How can a small helical protein grip a surface where acidic loops lie beside a patch of alanines, glycines and aromatic rings? Carboxylates are costly to strip of water, and very small residues offer little to hold. This is the problem posed by the target, a bacterial Imm33 domain-containing immunity protein.

Target sequence: MDKSYKLDSHQIMPLAQGHGACIASDRIIVEGLPVRFMYREEPDHSEDSGWRFLSGAESDEYMADGRNHGAYDVNTIANYDRSIIPYLKSPVGSVFEKVPGETEFKAVTDWQP

Starting binder, 75 residues: SKQKLLDALKEVASEELYRDLKAIVNNGLDAYKFLAMLMAIKIELRNKGVSKAEIKAKLGMVLAAYFELVREEAQ

The two are predicted to dock like this:
């Protein structure tokens, strides 16, 4: 157990079950920051939803270190930031950025992972 | 087989990364750990300037070995 997660397992409620696995940065899981940037790419295997969640403040150097990320159930990330839930059925290729001061995300164009 | 997966990982990852991946395979691999493993490989290859097409091909090799292992264990 190399990471100290912000929420304990007993705090995780069934908010968004059935989506599968995702990747999230430690800015969210360890530091507790909200999801401010998210995108859905082609799944890497059958359990992978394709969702990737970021706080929006990750530097290129931070992003380049695989230890700064982990794989989780999408429901786990929804427990850290419920504002992602309305967007979880969006198709592969979707890119969203949280509107400043709001829970709403807006679609981002001309961005690729 | 497990050895086929380890061989594929050794071919696509640096020596340093491979050591970490080998430990994961030997100490209990599941689908979530495998997804994290693929992400780590993708990041390392991107850092080396490897093209998206070549990265996809290398990850495909690892995926093929993983699916073979999963099939074998289900029998």
């Amino acid at each position: 157990m190399d990471k100290s997660y912000k929420l304990d397992s007993h705090q995780i409620m069934p908010l968004a079950q059935g989506h599968g696995a995702c990747i999230a940065s430690d800015r969210i899981i360890v530091e507790g920051l909200p999801v401010r940037f998210m995108y859905r790419e082609e799944p890497d295997h059958s359990e992978d939803s394709g969702w990737r969640f970021l706080s929006g403040a990750e530097s290129d150097e931070y992003m380049a270190d695989g230890r700064n990320h982990g794989a989780y159930d999408v429901n786990t990330i929804a427990n850290y930031d419920r504002s992602i839930i309305p967007y979880l059925k969006s198709p592969v290729g979707s890119v969203f950025e949280k509107v400043p001061g709001e829970t709403e995300f807006k679609a981002v164009t001309d961005w690729q992972p | 087989s497990k050895q086929k997966l380890l061989d594929a990982l050794k071919e696509v990852a640096s020596e340093e990364l491979y050591r970490d991946l080998k430990a994961i395979v030997n100490n209990g691999l599941d689908a979530y750990k495998f997804l994290a493993m693929l992400m780590a490989i993708k990041i390392e290859l991107r850092n080396k300037g490897v093209s998206k097409a070549e990265i996809k091909a290398k990850l495909g090799m690892v995926l093929a070995a993983y699916f073979e292992l999963v099939r074998e264990e289900a029998q």

All structures and outcomes here are computed predictions, untested by experiment. Each candidate is compared with the working design, the best so far. Initially that is the starting binder, which cannot be placed reliably on the target.

Problem: Explain how arginine in place of binder Tyr32, with tyrosine in place of Leu38, changes binding.

Solution: The pair is predicted to erode binding. Both positions lie in helix 3. The binder has no dependable placement before or after, so contacts cannot explain the decline.

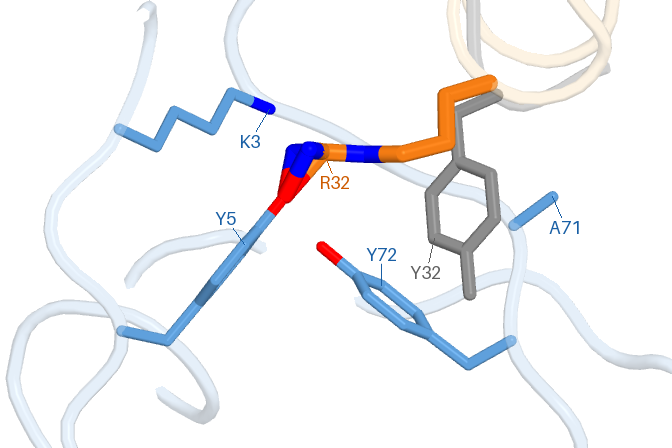
Arginine (orange) in place of binder Tyr32 (gray), with the old binder laid onto the new pose and target Lys3, Tyr5, Ala71 and Tyr72 in blue. Here and below, any dashes link polar atoms that lie close in one sampled model; a bond that most other predictions lack is treated as absent in the text.

Problem: Classify the candidate with aspartate in place of binder Tyr32 and arginine in place of Leu35 as affinity-enhancing, affinity-reducing or neutral.

Solution: Affinity-reducing, by prediction. Charged groups replace largely nonpolar ones on helix 3, which could make that face harder to bury, but the pose is too uncertain to tell.

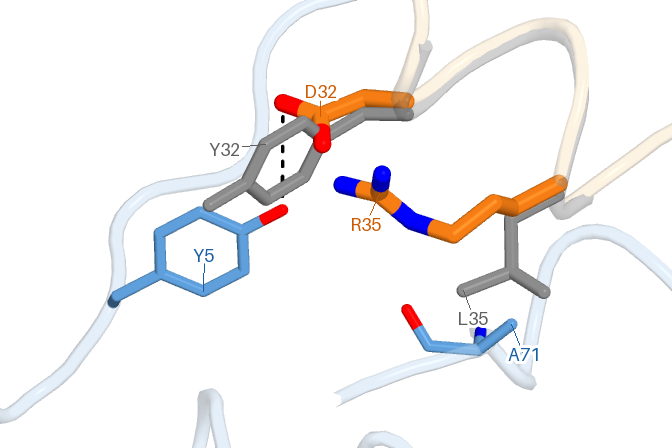
Aspartate in place of binder Tyr32 and arginine in place of Leu35, near target Tyr5 and Ala71, with the old binder overlaid on the new pose.

Problem: Briefly, what do alanine in place of binder Ile43 and lysine in place of Leu63 do to binding?

Solution: They impair predicted binding. Helices 3 and 4 each lose a sizeable hydrophobic side chain, though without a settled pose the cause is unclear.

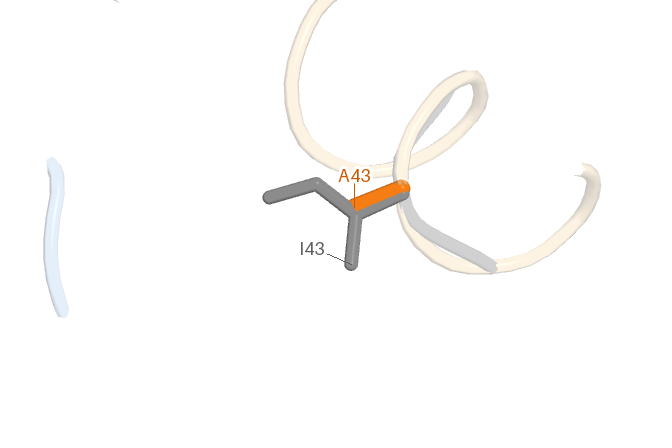
Alanine in place of binder Ile43, with the old binder overlaid on the new pose and no target residue close enough to draw.

Problem: How do glycine in place of binder Leu35 and glutamine in place of Leu59 change binding?

Solution: They are expected to erode it, so the starting binder remains the working design. Glycine may loosen helix 3, and glutamine makes helix 4 more polar, but there are no trustworthy contacts to consult.

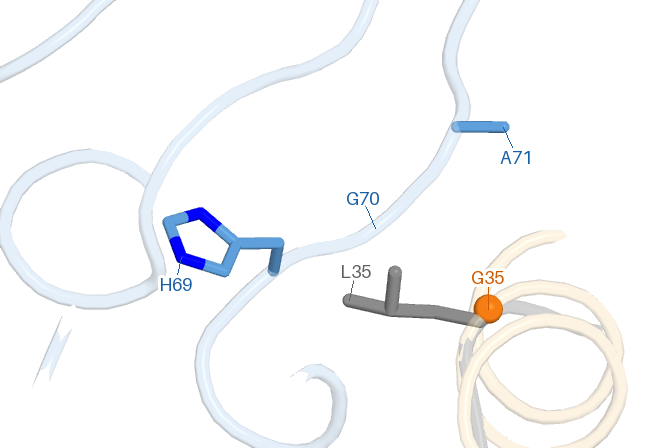
Glycine in place of binder Leu35, near target His69, Gly70 and Ala71, with the old binder overlaid on the new pose.

Problem: Is leucine in place of binder Ala31, with phenylalanine in place of Leu35, affinity-enhancing, affinity-reducing or neutral?

Solution: Strongly affinity-enhancing in the prediction, and both substitutions enter the working design. The binder now takes a defined position, with Phe35 on helix 3 resting against target Ala21, His45 and Glu47. Leu31 makes no consistent contact. The broad ring plausibly helps seat the helix, but neither substitution is tested alone, so the credit cannot be divided.

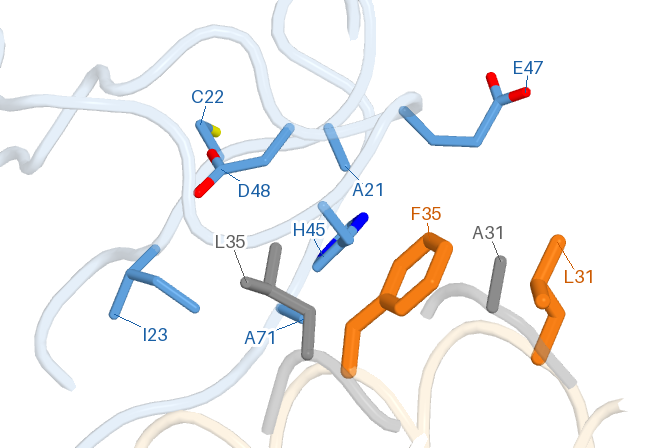
Leucine in place of binder Ala31 and phenylalanine in place of Leu35, with target residues including Ala21, Ile23, His45 and Glu47.

Problem: Briefly, what do tyrosine in place of binder Leu38 and histidine in place of Lys42 do to binding?

Solution: They greatly impair predicted binding, and the defined pose is lost. On helix 3, Leu38 only grazes target His45, whereas Lys42 forms salt bridges with target Glu41 and Asp44, despite the nearby positive charge of target Arg52. Histidine, shorter and mostly neutral, probably cannot replace those bridges. Crowding by the tyrosine may also contribute.

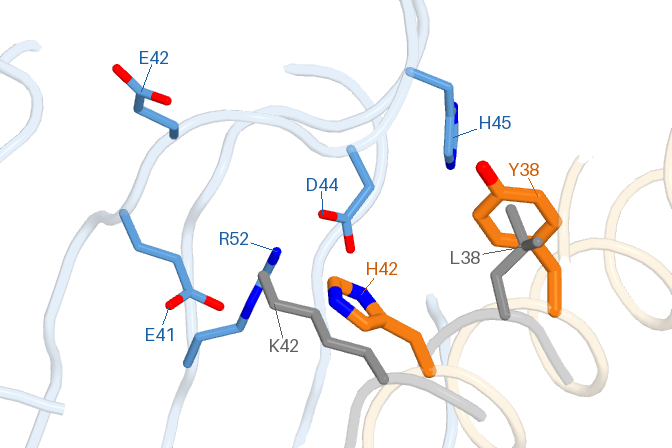
Tyrosine in place of binder Leu38 and histidine in place of Lys42, with target Glu41, Glu42, Asp44, His45 and Arg52.

Problem: Explain how asparagine in place of binder Ala36 and glutamine in place of Val70 change binding.

Solution: They erode computed binding. Ala36 on helix 3 sits against target Gly70, while asparagine instead hydrogen-bonds to the backbone of target Ala71. Binder position 70, on helix 4, has no lasting contact either way. Binder Met39 gains contacts, but Ala40 leaves target Gly66 and Arg46 leaves target Pro113. The new bond may not repay the cost of dehydrating an amide.

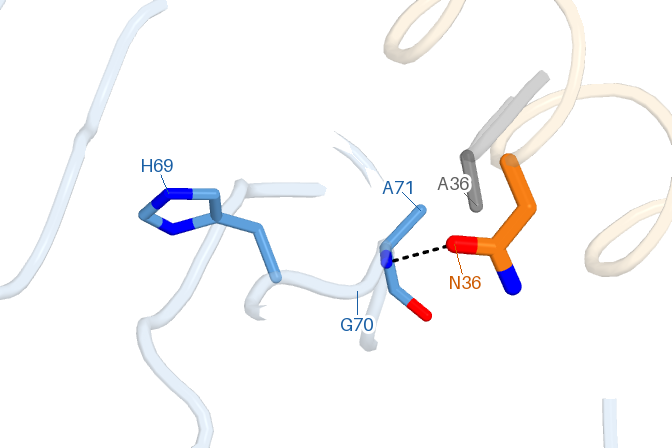
Asparagine in place of binder Ala36, with target His69, Gly70 and Ala71.

Problem: Classify the effect on affinity of phenylalanine in place of binder Tyr32 and valine in place of Ala40.

Solution: Affinity-reducing, as modelled. On helix 3, Tyr32 lies against target Ala71 and Tyr72, and phenylalanine also reaches Ala21 and Asp73. Valine keeps alanine's contact with target Gly66. Elsewhere, binder Met39 gains contacts while Ala36 and Arg46 lose some. These shifts do not clearly explain the result, though valine's weak helix preference might.

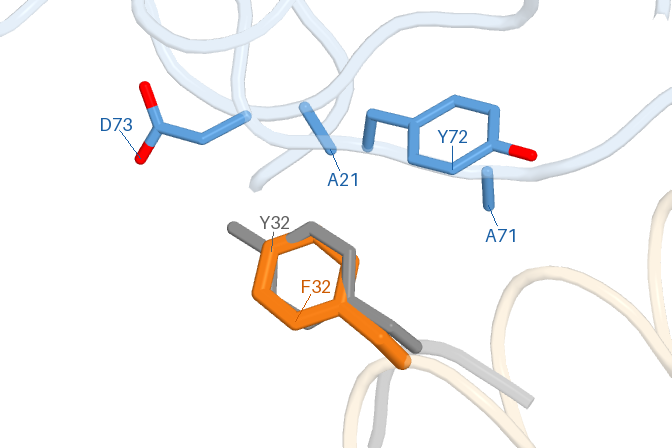
Phenylalanine in place of binder Tyr32, with target Ala21, Ala71, Tyr72 and Asp73.

Problem: Briefly, how does binding fare with histidine in place of binder Phe35 and arginine in place of Leu63?

Solution: It is predicted to be severely impaired. Phe35 and, from helix 4, Leu63 both meet target His45 in the working design, but the candidate has no reliable placement. Surrounding that histidine with polar groups may be unfavorable, and either substitution could be responsible.

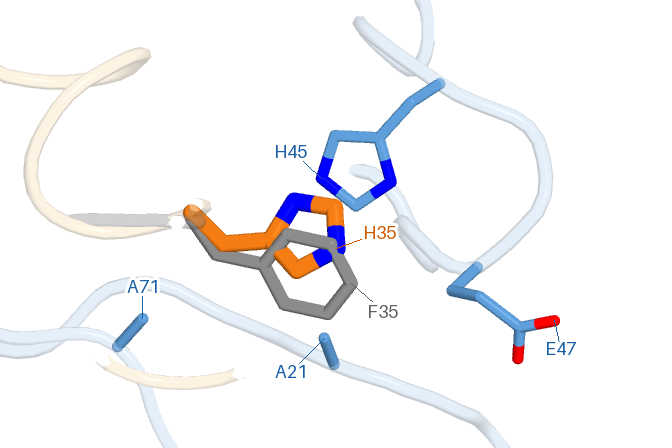
Histidine in place of binder Phe35, overlaid on the earlier design's pose, with target Ala21, His45, Glu47 and Ala71.

Problem: How do valine in place of binder Phe35 and tryptophan in place of Ile43 change binding?

Solution: They sharply erode predicted binding, and the pose becomes uncertain. Valine may be too short to cover target His45 as Phe35 does. Farther along helix 3, tryptophan may be too bulky where Ile43 meets target Ala64. The two effects cannot be separated.

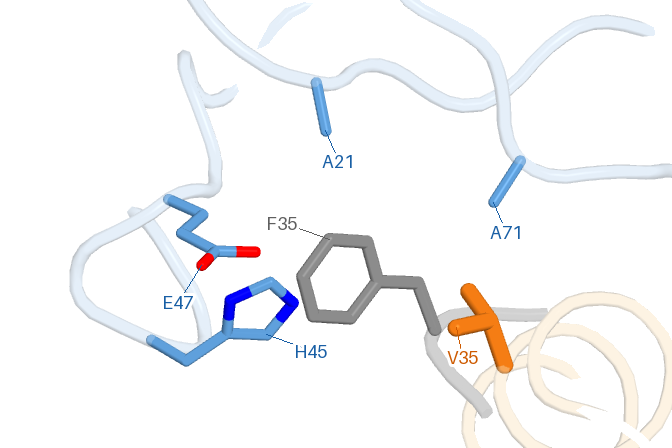
Valine in place of binder Phe35, with target Ala21, His45, Glu47 and Ala71.

Problem: Is tyrosine in place of both binder Phe35 and Ile43 affinity-enhancing, affinity-reducing or neutral?

Solution: About neutral by prediction, so the working design stays. Tyr35 touches target Ala21, His45 and Glu47 just as phenylalanine does, suggesting room for a hydroxyl. Tyr43 exchanges target Ala64 for Gly66 and His69. Such gains may offset the losses, which include the salt bridge between binder Asp20 and target Arg67.

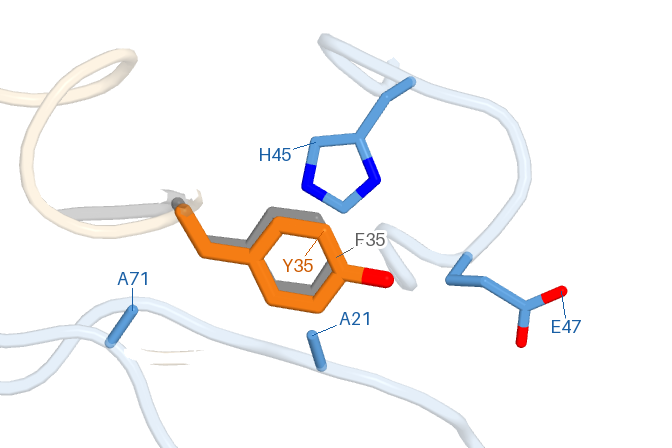
Tyrosine in place of binder Phe35, with target Ala21, His45, Glu47 and Ala71.

Problem: Briefly, what does glutamine in place of both binder Phe35 and Leu59 do to binding?

Solution: It greatly impairs modelled binding. Gln35 gives up the ring's contacts with target Ala21 and Glu47, but meets Ile23 and Ala71 and hydrogen-bonds to His45 and Asp48. Gln59 only brushes target Asp44, against which leucine rests. Hydrogen bonds that merely replace bonds to water may be poor compensation for lost nonpolar burial.

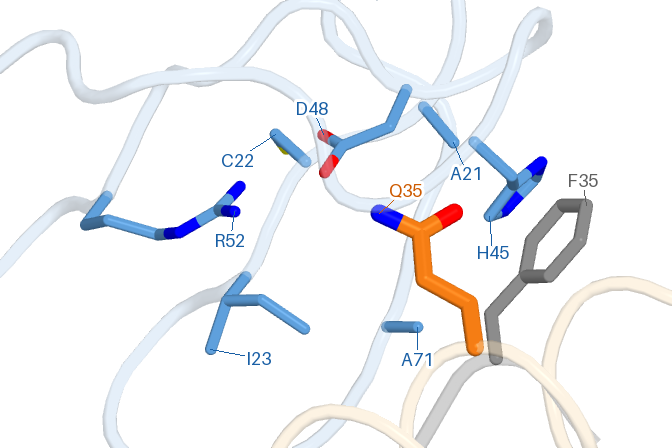
Glutamine in place of binder Phe35, with target residues including Ile23, His45, Asp48 and Ala71.

Problem: Explain how methionine in place of binder Ala40 and glutamate in place of Phe67 change binding.

Solution: They boost predicted binding, and both are carried forward. Met40 on helix 3 keeps alanine's contact with target Gly66 and extends to target Met1. Binder position 67, on helix 4, has no persistent contact before or after. Binder Met39 gains target His69, while binder Ala36, Arg46 and Leu63 lose contacts. Methionine's flexible reach may help, although an indirect contribution from the glutamate is also possible.

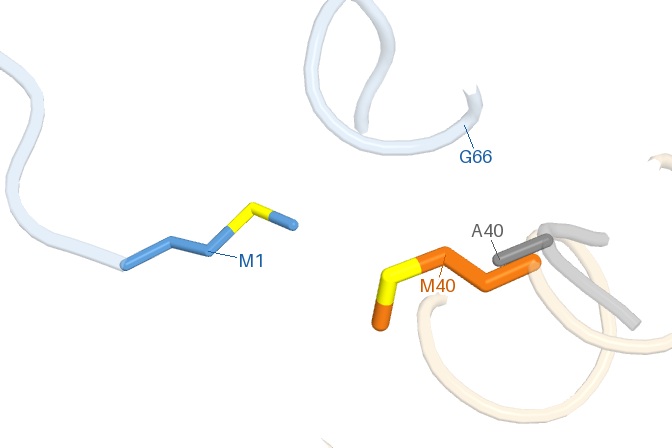
Methionine in place of binder Ala40, with target Met1 and Gly66.

Problem: Classify the effect on affinity of leucine in place of binder Phe35 and tyrosine in place of Met39.

Solution: Affinity-enhancing, as computed, and both join the working design. Leu35 retains only target His45 from the ring's contacts. Binder Tyr39 keeps methionine's contacts with target Ile23 and His69 and trades Gly70 for Gly66. Along helix 3, Leu31 now reaches target Glu47, Phe34 meets target His45, and Leu38 shifts from target His45 to Asp44. A ring at 39 and a smaller residue one turn away may together seat the helix better.

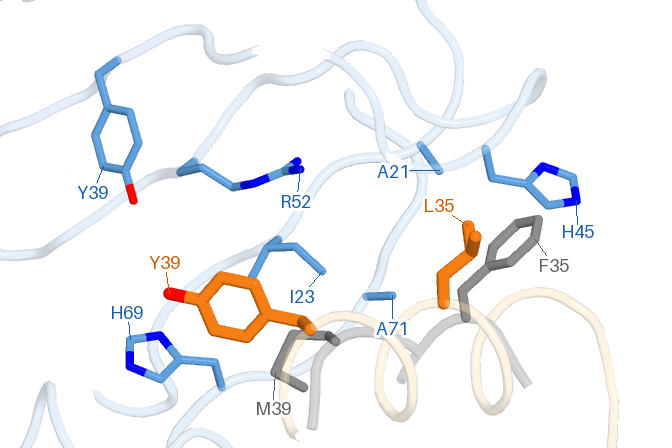
Leucine in place of binder Phe35 and tyrosine in place of Met39, with target residues including Ala21, Ile23, His45 and His69.

Problem: Briefly, how does binding fare with tyrosine in place of binder Ile43 and glutamine in place of Lys52?

Solution: It is expected to be impaired. Ile43 fits against target Ala64 and Gly66, whereas tyrosine meets target Met63, and binder Tyr39 also loses Gly66. On helix 4, glutamine drops lysine's faint contact with target Gln112. Since Tyr43 also appears in a neutral candidate, any penalty may depend on its neighbors, or may come from removing a positive charge near an acidic target.

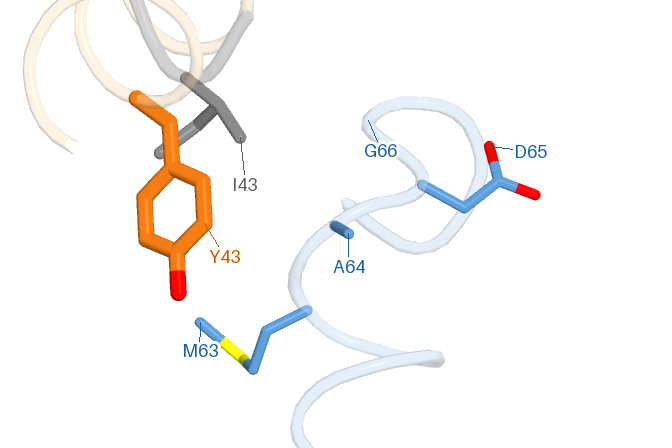
Tyrosine in place of binder Ile43, with target Met63, Ala64, Asp65 and Gly66.

Problem: How do valine in place of binder Ile24 and glycine in place of Lys42 change binding?

Solution: They erode predicted binding. Valine on helix 2 loses only a marginal contact with target Met1. Glycine removes lysine's salt bridges to target Glu41 and Asp44, and binder Arg46 loses its bridge to Glu41 too. Lost charge pairing seems the likelier cause, perhaps with a loosened helix 3, though neither substitution is isolated.

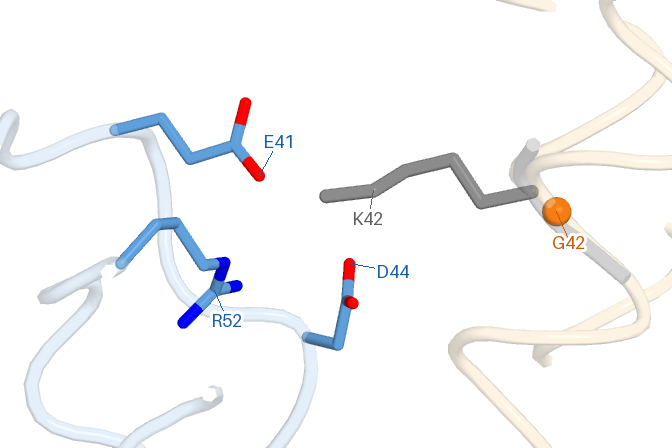
Glycine in place of binder Lys42, with target Glu41, Asp44 and Arg52.

Problem: Is isoleucine in place of binder Leu35, with tyrosine in place of Lys52, affinity-enhancing, affinity-reducing or neutral?

Solution: Roughly neutral in the prediction, and neither is kept. Ile35 retains target His45 and adds Glu47 and Ala71, while binder Met40 loses target Met1. Binder position 52 swaps a glancing contact with target Gln112 for one with target Glu42. Similarly sized hydrophobic side chains appear to serve about equally at 35.

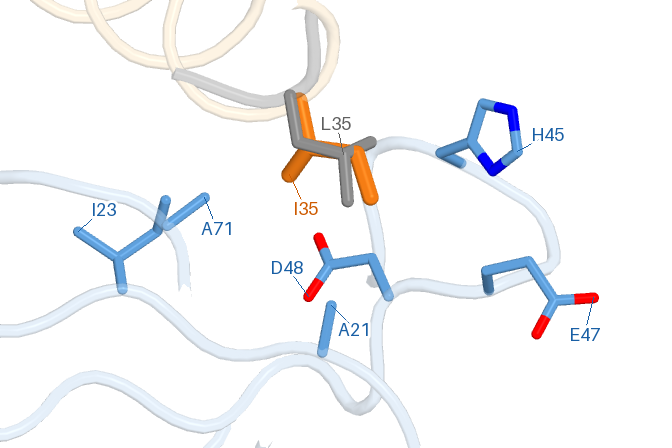
Isoleucine in place of binder Leu35, with target residues including Ala21, His45, Glu47 and Ala71.

The best design overall has leucine in place of Ala31, tyrosine in place of Met39, methionine in place of Ala40 and glutamate in place of Phe67, with position 35 back at leucine. It is predicted to bind far better than the starting binder, through a confidently modelled interface.

Its sequence: SKQKLLDALKEVASEELYRDLKAIVNNGLDLYKFLAMLYMIKIELRNKGVSKAEIKAKLGMVLAAYEELVREEAQ

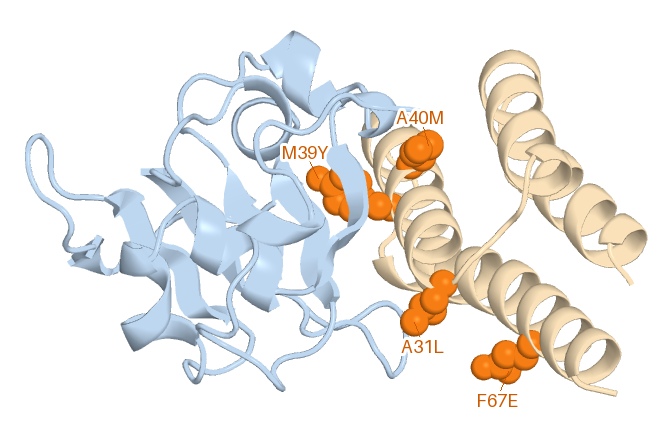
The whole final complex, with the target pale blue, the binder pale orange and side chains that differ from the start as orange spheres.

The predictions favor a binder whose helix 3 carries most of the interface, offering both nonpolar surface and positive charge. Hydrophobic Leu31, Phe34, Leu35 and Leu38 line the target loop bearing Asp44, His45 and Glu47. The binder's Tyr32 ring covers target Ala21 and Ala71 through Asp73, and its Tyr39 ring covers target Ile23, Gly66 and His69. Nonpolar Met40 and Ile43 lie over the target's Ala64 to Arg67 stretch, where binder Asn47 hydrogen-bonds to the backbone.

Long cationic side chains suit the acidic loop, with binder Lys42 pairing with target Glu41 and Asp44, Arg46 with target Glu41, and Lys56 with target Glu42. Binder Leu59 rests against the same loop, and on helix 2, acidic Asp20 pairs with target Arg67.

Position 35 favors a substantial hydrophobic or aromatic residue matched to its neighbors: phenylalanine or tyrosine beside binder Met39, and leucine or isoleucine beside binder Tyr39. Because the substitutions come in pairs, the warnings are tentative. The predictions disfavor small or strongly polar residues at binder position 35, replacing Tyr32 or Lys42, asparagine at 36, alanine or tryptophan at 43, and polar residues at 59 or 63. They also caution against trading nonpolar contact for extra hydrogen bonds.